Editing a minibinder against an amoebozoan DNA ligase domain

Our starting design is a 76-residue minibinder aimed at an ATP-dependent DNA ligase family profile domain-containing protein from Amoebozoa, possibly just one domain of it. All structures and binding outcomes here are computed, not measured.

Target: MKIKKDYLEGATDSLDLVPIAAYFGKGKRTGVYGGFLLACYNDTEDTYQTITKIGTGFSDEDLVKWTEKLKETVLPSPPNYFDISDSNKPDVWFEPTYVWEIRAADLSLSPAYMAAIGIAAPDRGISLRFPRFLRLREDKAPSDATNADQVVDMYYSQSLTEGLGTKSAAKYY

Starting binder: QSLAAALLQAAEEGDPFAENEEDFVRFLAAYEAARAAGLSPDIVYRAFRMSREDFRAQLRFFRDYLGVDDDDDDEQ

Predicted structure:
Amino acid sequence: MKIKKDYLEGATDSLDLVPIAAYFGKGKRTGVYGGFLLACYNDTEDTYQTITKIGTGFSDEDLVKWTEKLKETVLPSPPNYFDISDSNKPDVWFEPTYVWEIRAADLSLSPAYMAAIGIAAPDRGISLRFPRFLRLREDKAPSDATNADQVVDMYYSQSLTEGLGTKSAAKYY
Amino acid sequence: QSLAAALLQAAEEGDPFAENEEDFVRFLAAYEAARAAGLSPDIVYRAFRMSREDFRAQLRFFRDYLGVDDDDDDEQ
């Protein structure tokens, strides 16, 4: 069986991202945070730019643990150093404290997120398709998270290999 | 109620995790169409660049999050 490296390159690369907000759980996740808003770090502007929402990859035990840990970091409102979209309406905001390793199927353009906004297309940031939580990065501080330039590099790298096939009509040829 | 229908309803209601899942809904529709036609689901996985692992993880999340009790989407 041949594993096409170009097909899986984005899927095997991980990002180190910061939870900066959460959404109250629903359904079986009632009583814990049900999902999170993640940011990359923009070291030029010293800001956290939103990149994705995530709910996948957590065990039930993880959700209890992260609810308890993150509730200690709650902010009354998003600080000025968060670069966020009005379309993101999380229930609580967190002080950047933890770094999570995240894997995604690939990267995509979205008007709902701010990561590297305007670089690949006007009024669009770069986001993650089907992200999932892997683990805590105890070895990283929030300012060591994946930065916006790395997100740009990852996006263009996948477009050269096979990300083109999922994003536009031209890519489906 | 199917997961695809629940996702579409949640998106219409402004749910933060359903709004941008059009690709996953399209995947589910194609998956169901392939199953109905007797085609291997691998065709759909390849066409959407969806790994089986990613699909299973997303399916579990949306079932848990939306409270949908649908057990017949696992291929084996």

A binder loop lays Pro16 and Phe17 against the target's Tyr23 and Lys53, while binder Phe24, Met50 and Gln58 gather around target Phe130. The binder's fourth helix runs from target Arg132 to a basic loop carrying Lys26, Lys28 and Arg29. Each mutant edits the incumbent, the best binder so far, and is compared with it.

1. Should p.Asp64Asn go into affinity maturation? Result: No; it is predicted to undermine binding badly. Binder Asp64, on the fourth helix, meets target Lys28 through packing, a salt bridge and a backbone hydrogen bond. Asparagine is similar in shape but neutral, and the mutant cannot be placed confidently, suggesting the charge matters.

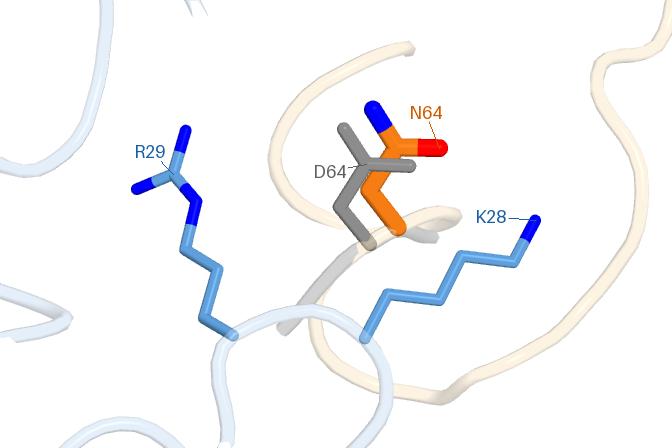
Binder p.Asp64Asn near target Lys28 and Arg29, with the old side chain gray, the new one orange and target residues blue. Throughout, dashed lines are the polar contacts of just the one model drawn; the text follows the consensus of the predictions, so the two can differ.

2. Would p.Phe61His change how the binder holds the target? Result: Yes, predicted binding is far weaker. Binder Phe61, on the same helix, rests against target Arg29, Gly55 and Thr56. Histidine yields no reliable complex; its smaller, more polar ring may cover this surface poorly.

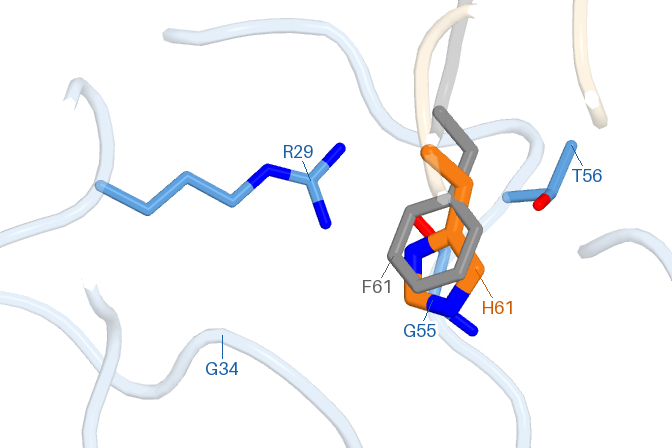
Binder p.Phe61His beside target Arg29, Gly34, Gly55 and Thr56.

3. With p.Gln58His, is binding tightened or loosened? Result: Tightened, in the prediction. Like the binder's glutamine, histidine hydrogen-bonds to target Thr56 and packs against Phe130. It also presses on Thr56 and bonds to the Phe130 backbone, so a polar ring seems to suit this spot. The mutant becomes the incumbent.

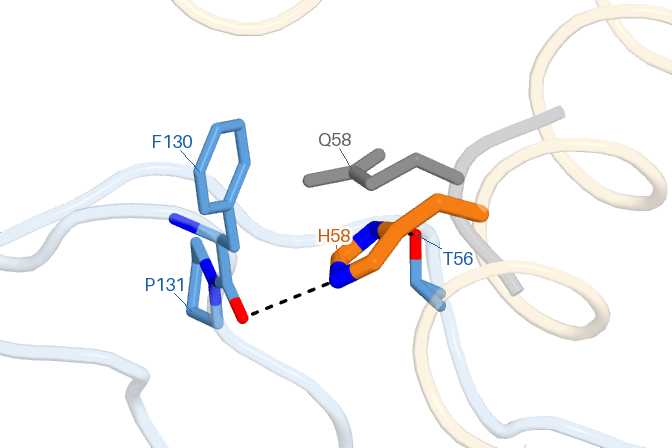
Binder p.Gln58His with target Thr56, Phe130 and Pro131.

4. Would you expect p.Glu19Leu with p.Phe61Tyr to destabilise the complex? Result: Yes, it is predicted to be less stable. Binder Leu19, in the second helix, settles against target Lys53 and Ile54, where glutamate only grazed Lys53, but Tyr61 loses target Thr56. The binder shifts: its Phe17 trades target Lys53 and Ile54 for Gly34, and its Arg49 loses a salt bridge to target Glu162. Either edit could be responsible.

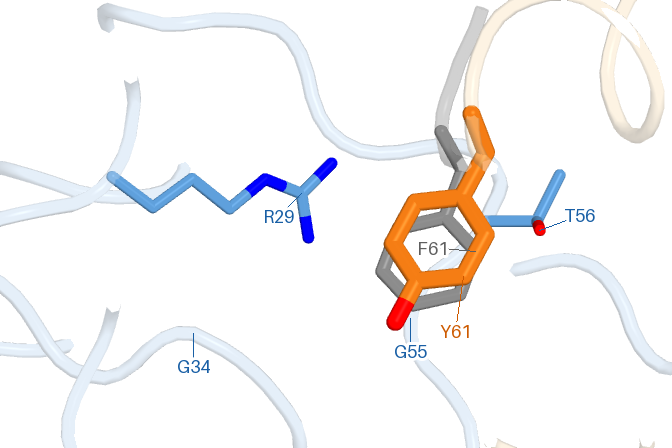
Binder p.Phe61Tyr among target Arg29, Gly34, Gly55 and Thr56.

5. Does p.Phe17Lys belong in affinity maturation? Result: No; modelled binding suffers greatly. Binder Phe17 nestles among target Tyr23, Gly35, Lys53 and Ile54. Lysine keeps only Lys53, and the binder moves. A flexible, charged chain is probably a poor substitute for a ring here.

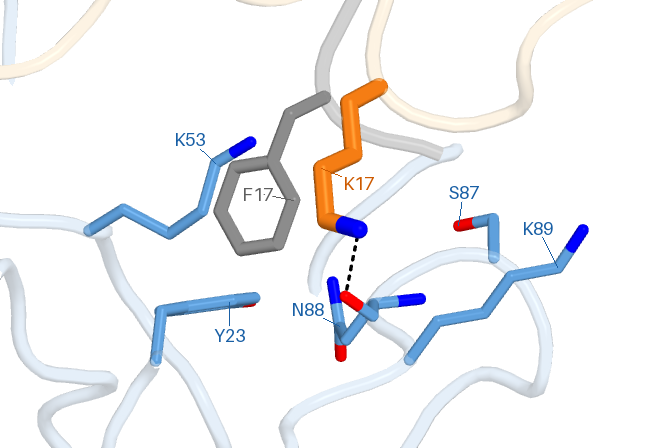
Binder p.Phe17Lys, with the old binder laid onto the new pose, and target Tyr23, Lys53, Ser87, Asn88 and Lys89.

6. Would p.Asp54Tyr plus p.Tyr65Ser make the binder bind differently? Result: Yes, far more weakly, by prediction. On the binder's fourth helix, Asp54 pairs with target Arg132 and Tyr65 leans on target Lys26. Removing both the charge and the ring leaves no dependable pose, and their effects cannot be separated.

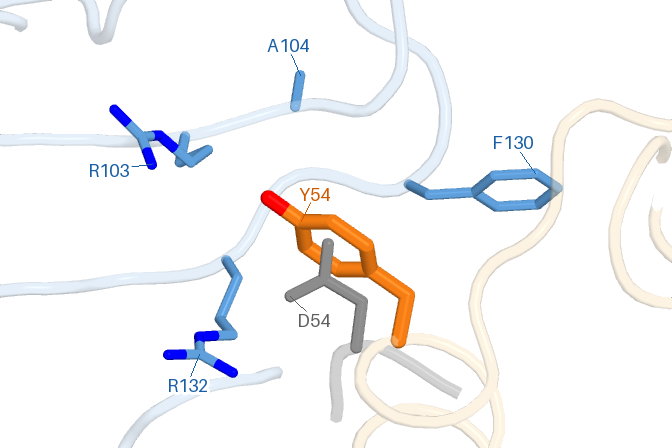
Binder p.Asp54Tyr near target Arg103, Ala104, Phe130 and Arg132.

7. Does p.Phe24Trp tighten or loosen binding? Result: It tightens predicted binding. Both rings reach from the binder's second helix to target Phe130. Tryptophan offers more surface, but the unchanged partner leaves the gain unexplained. This mutant takes over as incumbent.

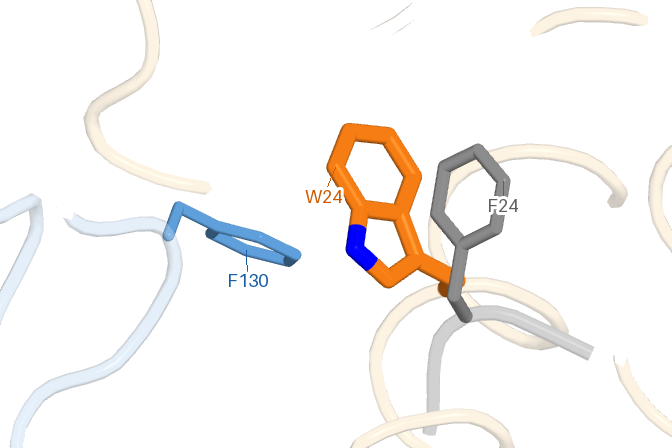
Binder p.Phe24Trp beside target Phe130.

8. Would you expect p.Asp64Asn to destabilise this newer complex? Result: Yes, severely, in the model. Binder Asp64 now lacks its salt bridge and lies near the like-charged target Asp60, so a neutral residue might look harmless. Yet Asn64, while still touching target Lys28, loses the backbone hydrogen bond, and binder Phe48 meeting target Phe130 does not compensate. Aspartate may help position the helix against the basic loop.

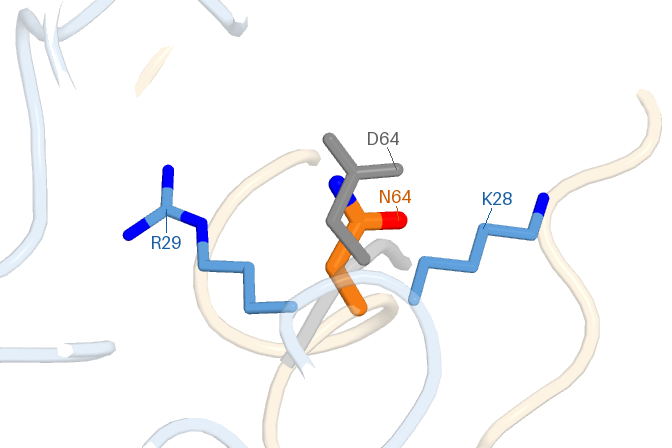
Binder p.Asp64Asn with target Lys28 and Arg29.

9. Should p.Asp64Tyr go forward to affinity maturation? Result: No; expected binding falls sharply. With a bulky ring replacing the binder aspartate beside target Lys28, no convincing pose emerges. Both replacements tried here are neutral, which points to the lost charge more than to size.

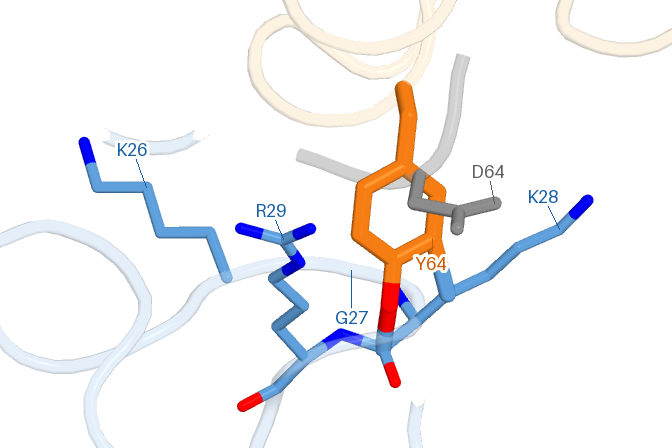
Binder p.Asp64Tyr by target Lys26, Gly27, Lys28 and Arg29.

10. Would p.Pro16Ala with p.Phe17His alter binding? Result: Yes, it is computed to be much weaker. Both original binder residues pack against target Tyr23 and Lys53, and Pro16 also makes a backbone hydrogen bond to Lys53. The mutant has no trustworthy placement. A floppier loop, a more polar ring, or both could be the cause.

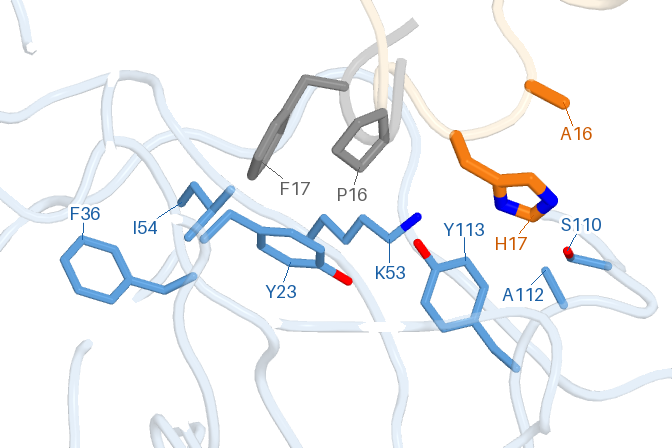
Binder p.Pro16Ala and p.Phe17His, laid onto the earlier design's pose, with target Tyr23, Phe36, Lys53, Ile54, Ser110, Ala112 and Tyr113.

11. With p.Asn20Gln, is the grip tighter or looser? Result: Tighter, as modelled. Binder Asn20, in the second helix, only brushes target Leu128. Glutamine, one carbon longer, hydrogen-bonds to the target's Lys53 backbone and packs against Pro131, so reach is the likely advantage. Binder Glu19 trades its salt bridge with target Lys53 for a hydrogen bond to Ser110, and binder Phe48 meets target Phe130, while binder Pro16 and Phe17 lose some packing. This is the new incumbent.

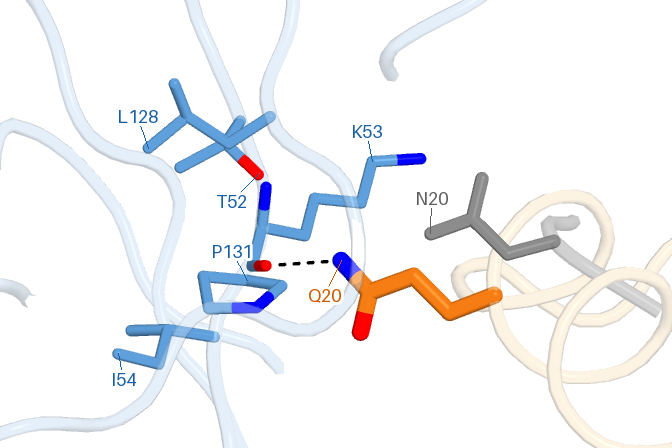
Binder p.Asn20Gln among target Thr52, Lys53, Ile54, Leu128 and Pro131.

12. Would you expect p.Ala57Thr and p.Arg60Tyr together to destabilise the complex? Result: Yes, the predicted loss is large. On the binder's fourth helix, Thr57 packs against target Thr56, which alanine hardly reached. But Tyr60 finds no lasting partner where arginine paired with target Asp60, and binder Glu53 loses its salt bridge to target Arg132. The lost charge pairs may outweigh the packing, though neither edit is tested alone.

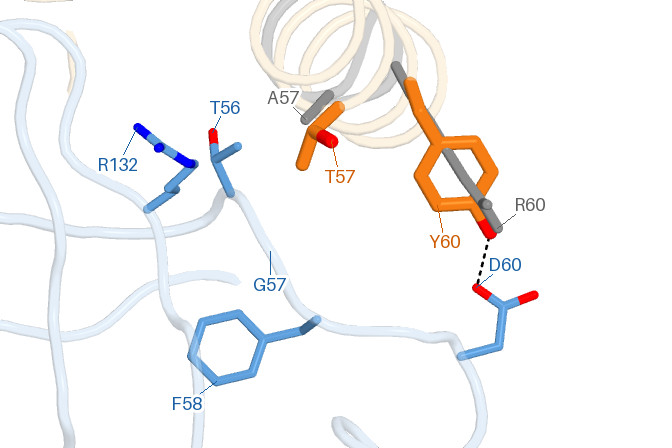
Binder p.Ala57Thr and p.Arg60Tyr with target Thr56, Gly57, Phe58, Asp60 and Arg132.

13. Is p.Asp15Glu one for affinity maturation? Result: No; it lowers predicted binding. The longer acid in the binder's loop keeps the salt bridge to target Lys26 and adds packing there, while binder Asp64 regains its salt bridge to target Lys28. These contacts do not explain the decline.

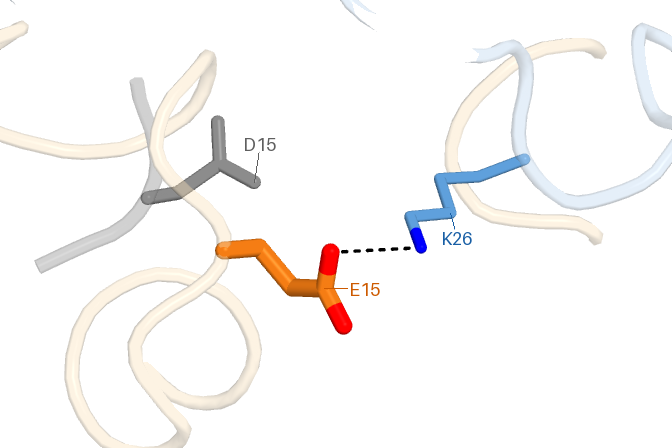
Binder p.Asp15Glu beside target Lys26.

14. Would p.Asp70Gln make any difference to binding? Result: Essentially none is predicted. Neither residue, in the binder's acidic tail, holds a lasting contact with the target, so this charge seems dispensable. The incumbent stays.

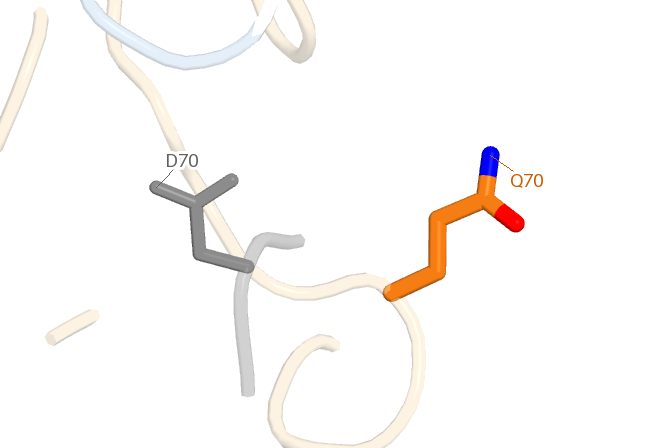
Binder p.Asp70Gln, with the old binder laid onto the new pose and no target residue close enough to draw.

15. With p.Trp24Phe and p.Met50Leu, does binding tighten or loosen? Result: It is predicted to tighten. The binder's restored Phe24 only skims target Phe130, while Leu50, in a loop, packs against it as methionine did. Branched leucine may fit more snugly, but since phenylalanine earlier trailed tryptophan, the combination or its new surroundings may matter. Both edits enter the incumbent.

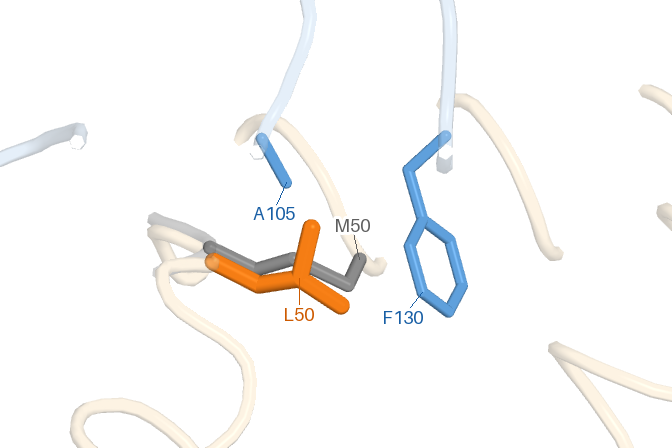
Binder p.Met50Leu with target Ala105 and Phe130.

16. Would you expect p.Arg60Lys to destabilise the complex? Result: No, computed stability stays about the same. The binder's lysine preserves the salt bridge to target Asp60, suggesting that either positive side chain serves. The incumbent keeps arginine.

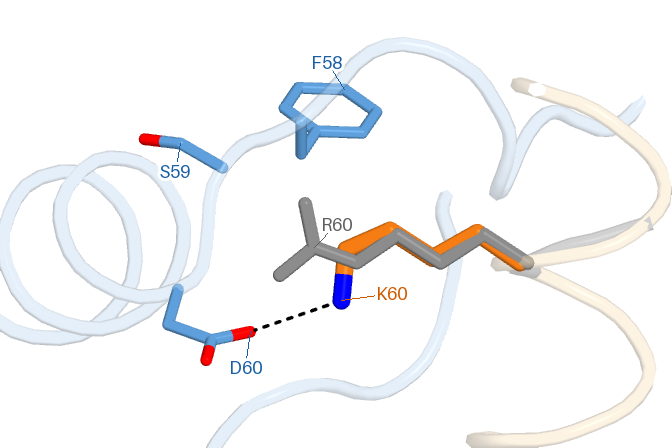
Binder p.Arg60Lys near target Phe58, Ser59 and Asp60.

17. Should p.Glu21Ala join affinity maturation? Result: Optional; predicted binding is essentially unaffected. Neither glutamate nor alanine at this spot on the binder's second helix steadily engages the target. The edit is not kept.

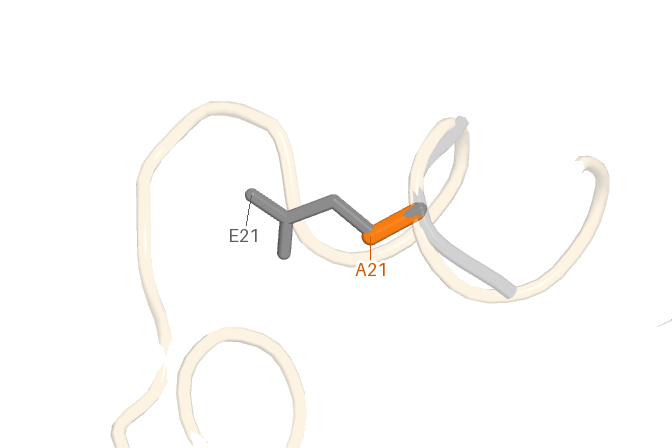
Binder p.Glu21Ala, with no target residue close enough to draw.

The best design overall is mutant 15, carrying p.Asn20Gln, p.Met50Leu and p.Gln58His, with position 24 back to phenylalanine. It is predicted to bind far better than the start, with a confidently modelled interface.

Final binder: QSLAAALLQAAEEGDPFAEQEEDFVRFLAAYEAARAAGLSPDIVYRAFRLSREDFRAHLRFFRDYLGVDDDDDDEQ

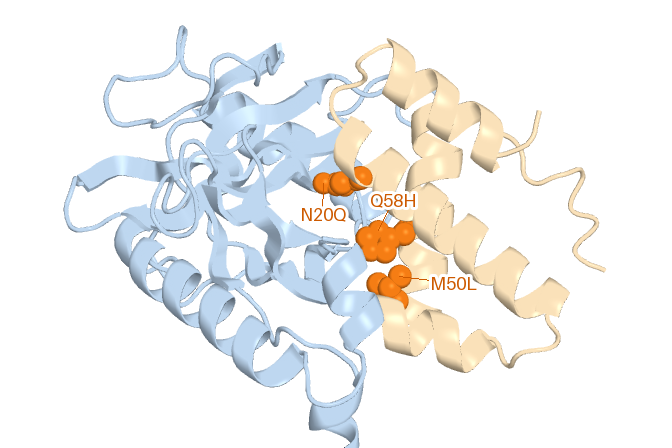
The whole final complex, with the target pale blue, the binder pale orange and side chains that differ from the start as orange spheres.

So what does this target want? The predictions favor phenylalanine at binder position 17, against target Gly35, Lys53 and Ile54, and at binder position 61, against target Arg29, Gly55 and Thr56. Around target Phe130 they favor nonpolar packing, supplied by binder Phe48 and Leu50. They also favor polar side chains that reach the target's backbone: binder Gln20 to Lys53, and binder His58 to Phe130.

Charges line the rest of the modelled interface. The binder offers Asp15 to target Lys26, Asp64 beside target Lys28, Glu53 and Asp54 to target Arg132, and arginine or lysine at position 60 to target Asp60. Binder Pro16 and Tyr65 are sensible to keep, though they, like Asp54, are only changed in pairs.

The predictions argue against neutralising binder Asp64, lengthening Asp15, or putting more polar residues in place of Phe17 and Phe61. Binder positions 21 and 70 tolerate the edits tried, with no apparent gain.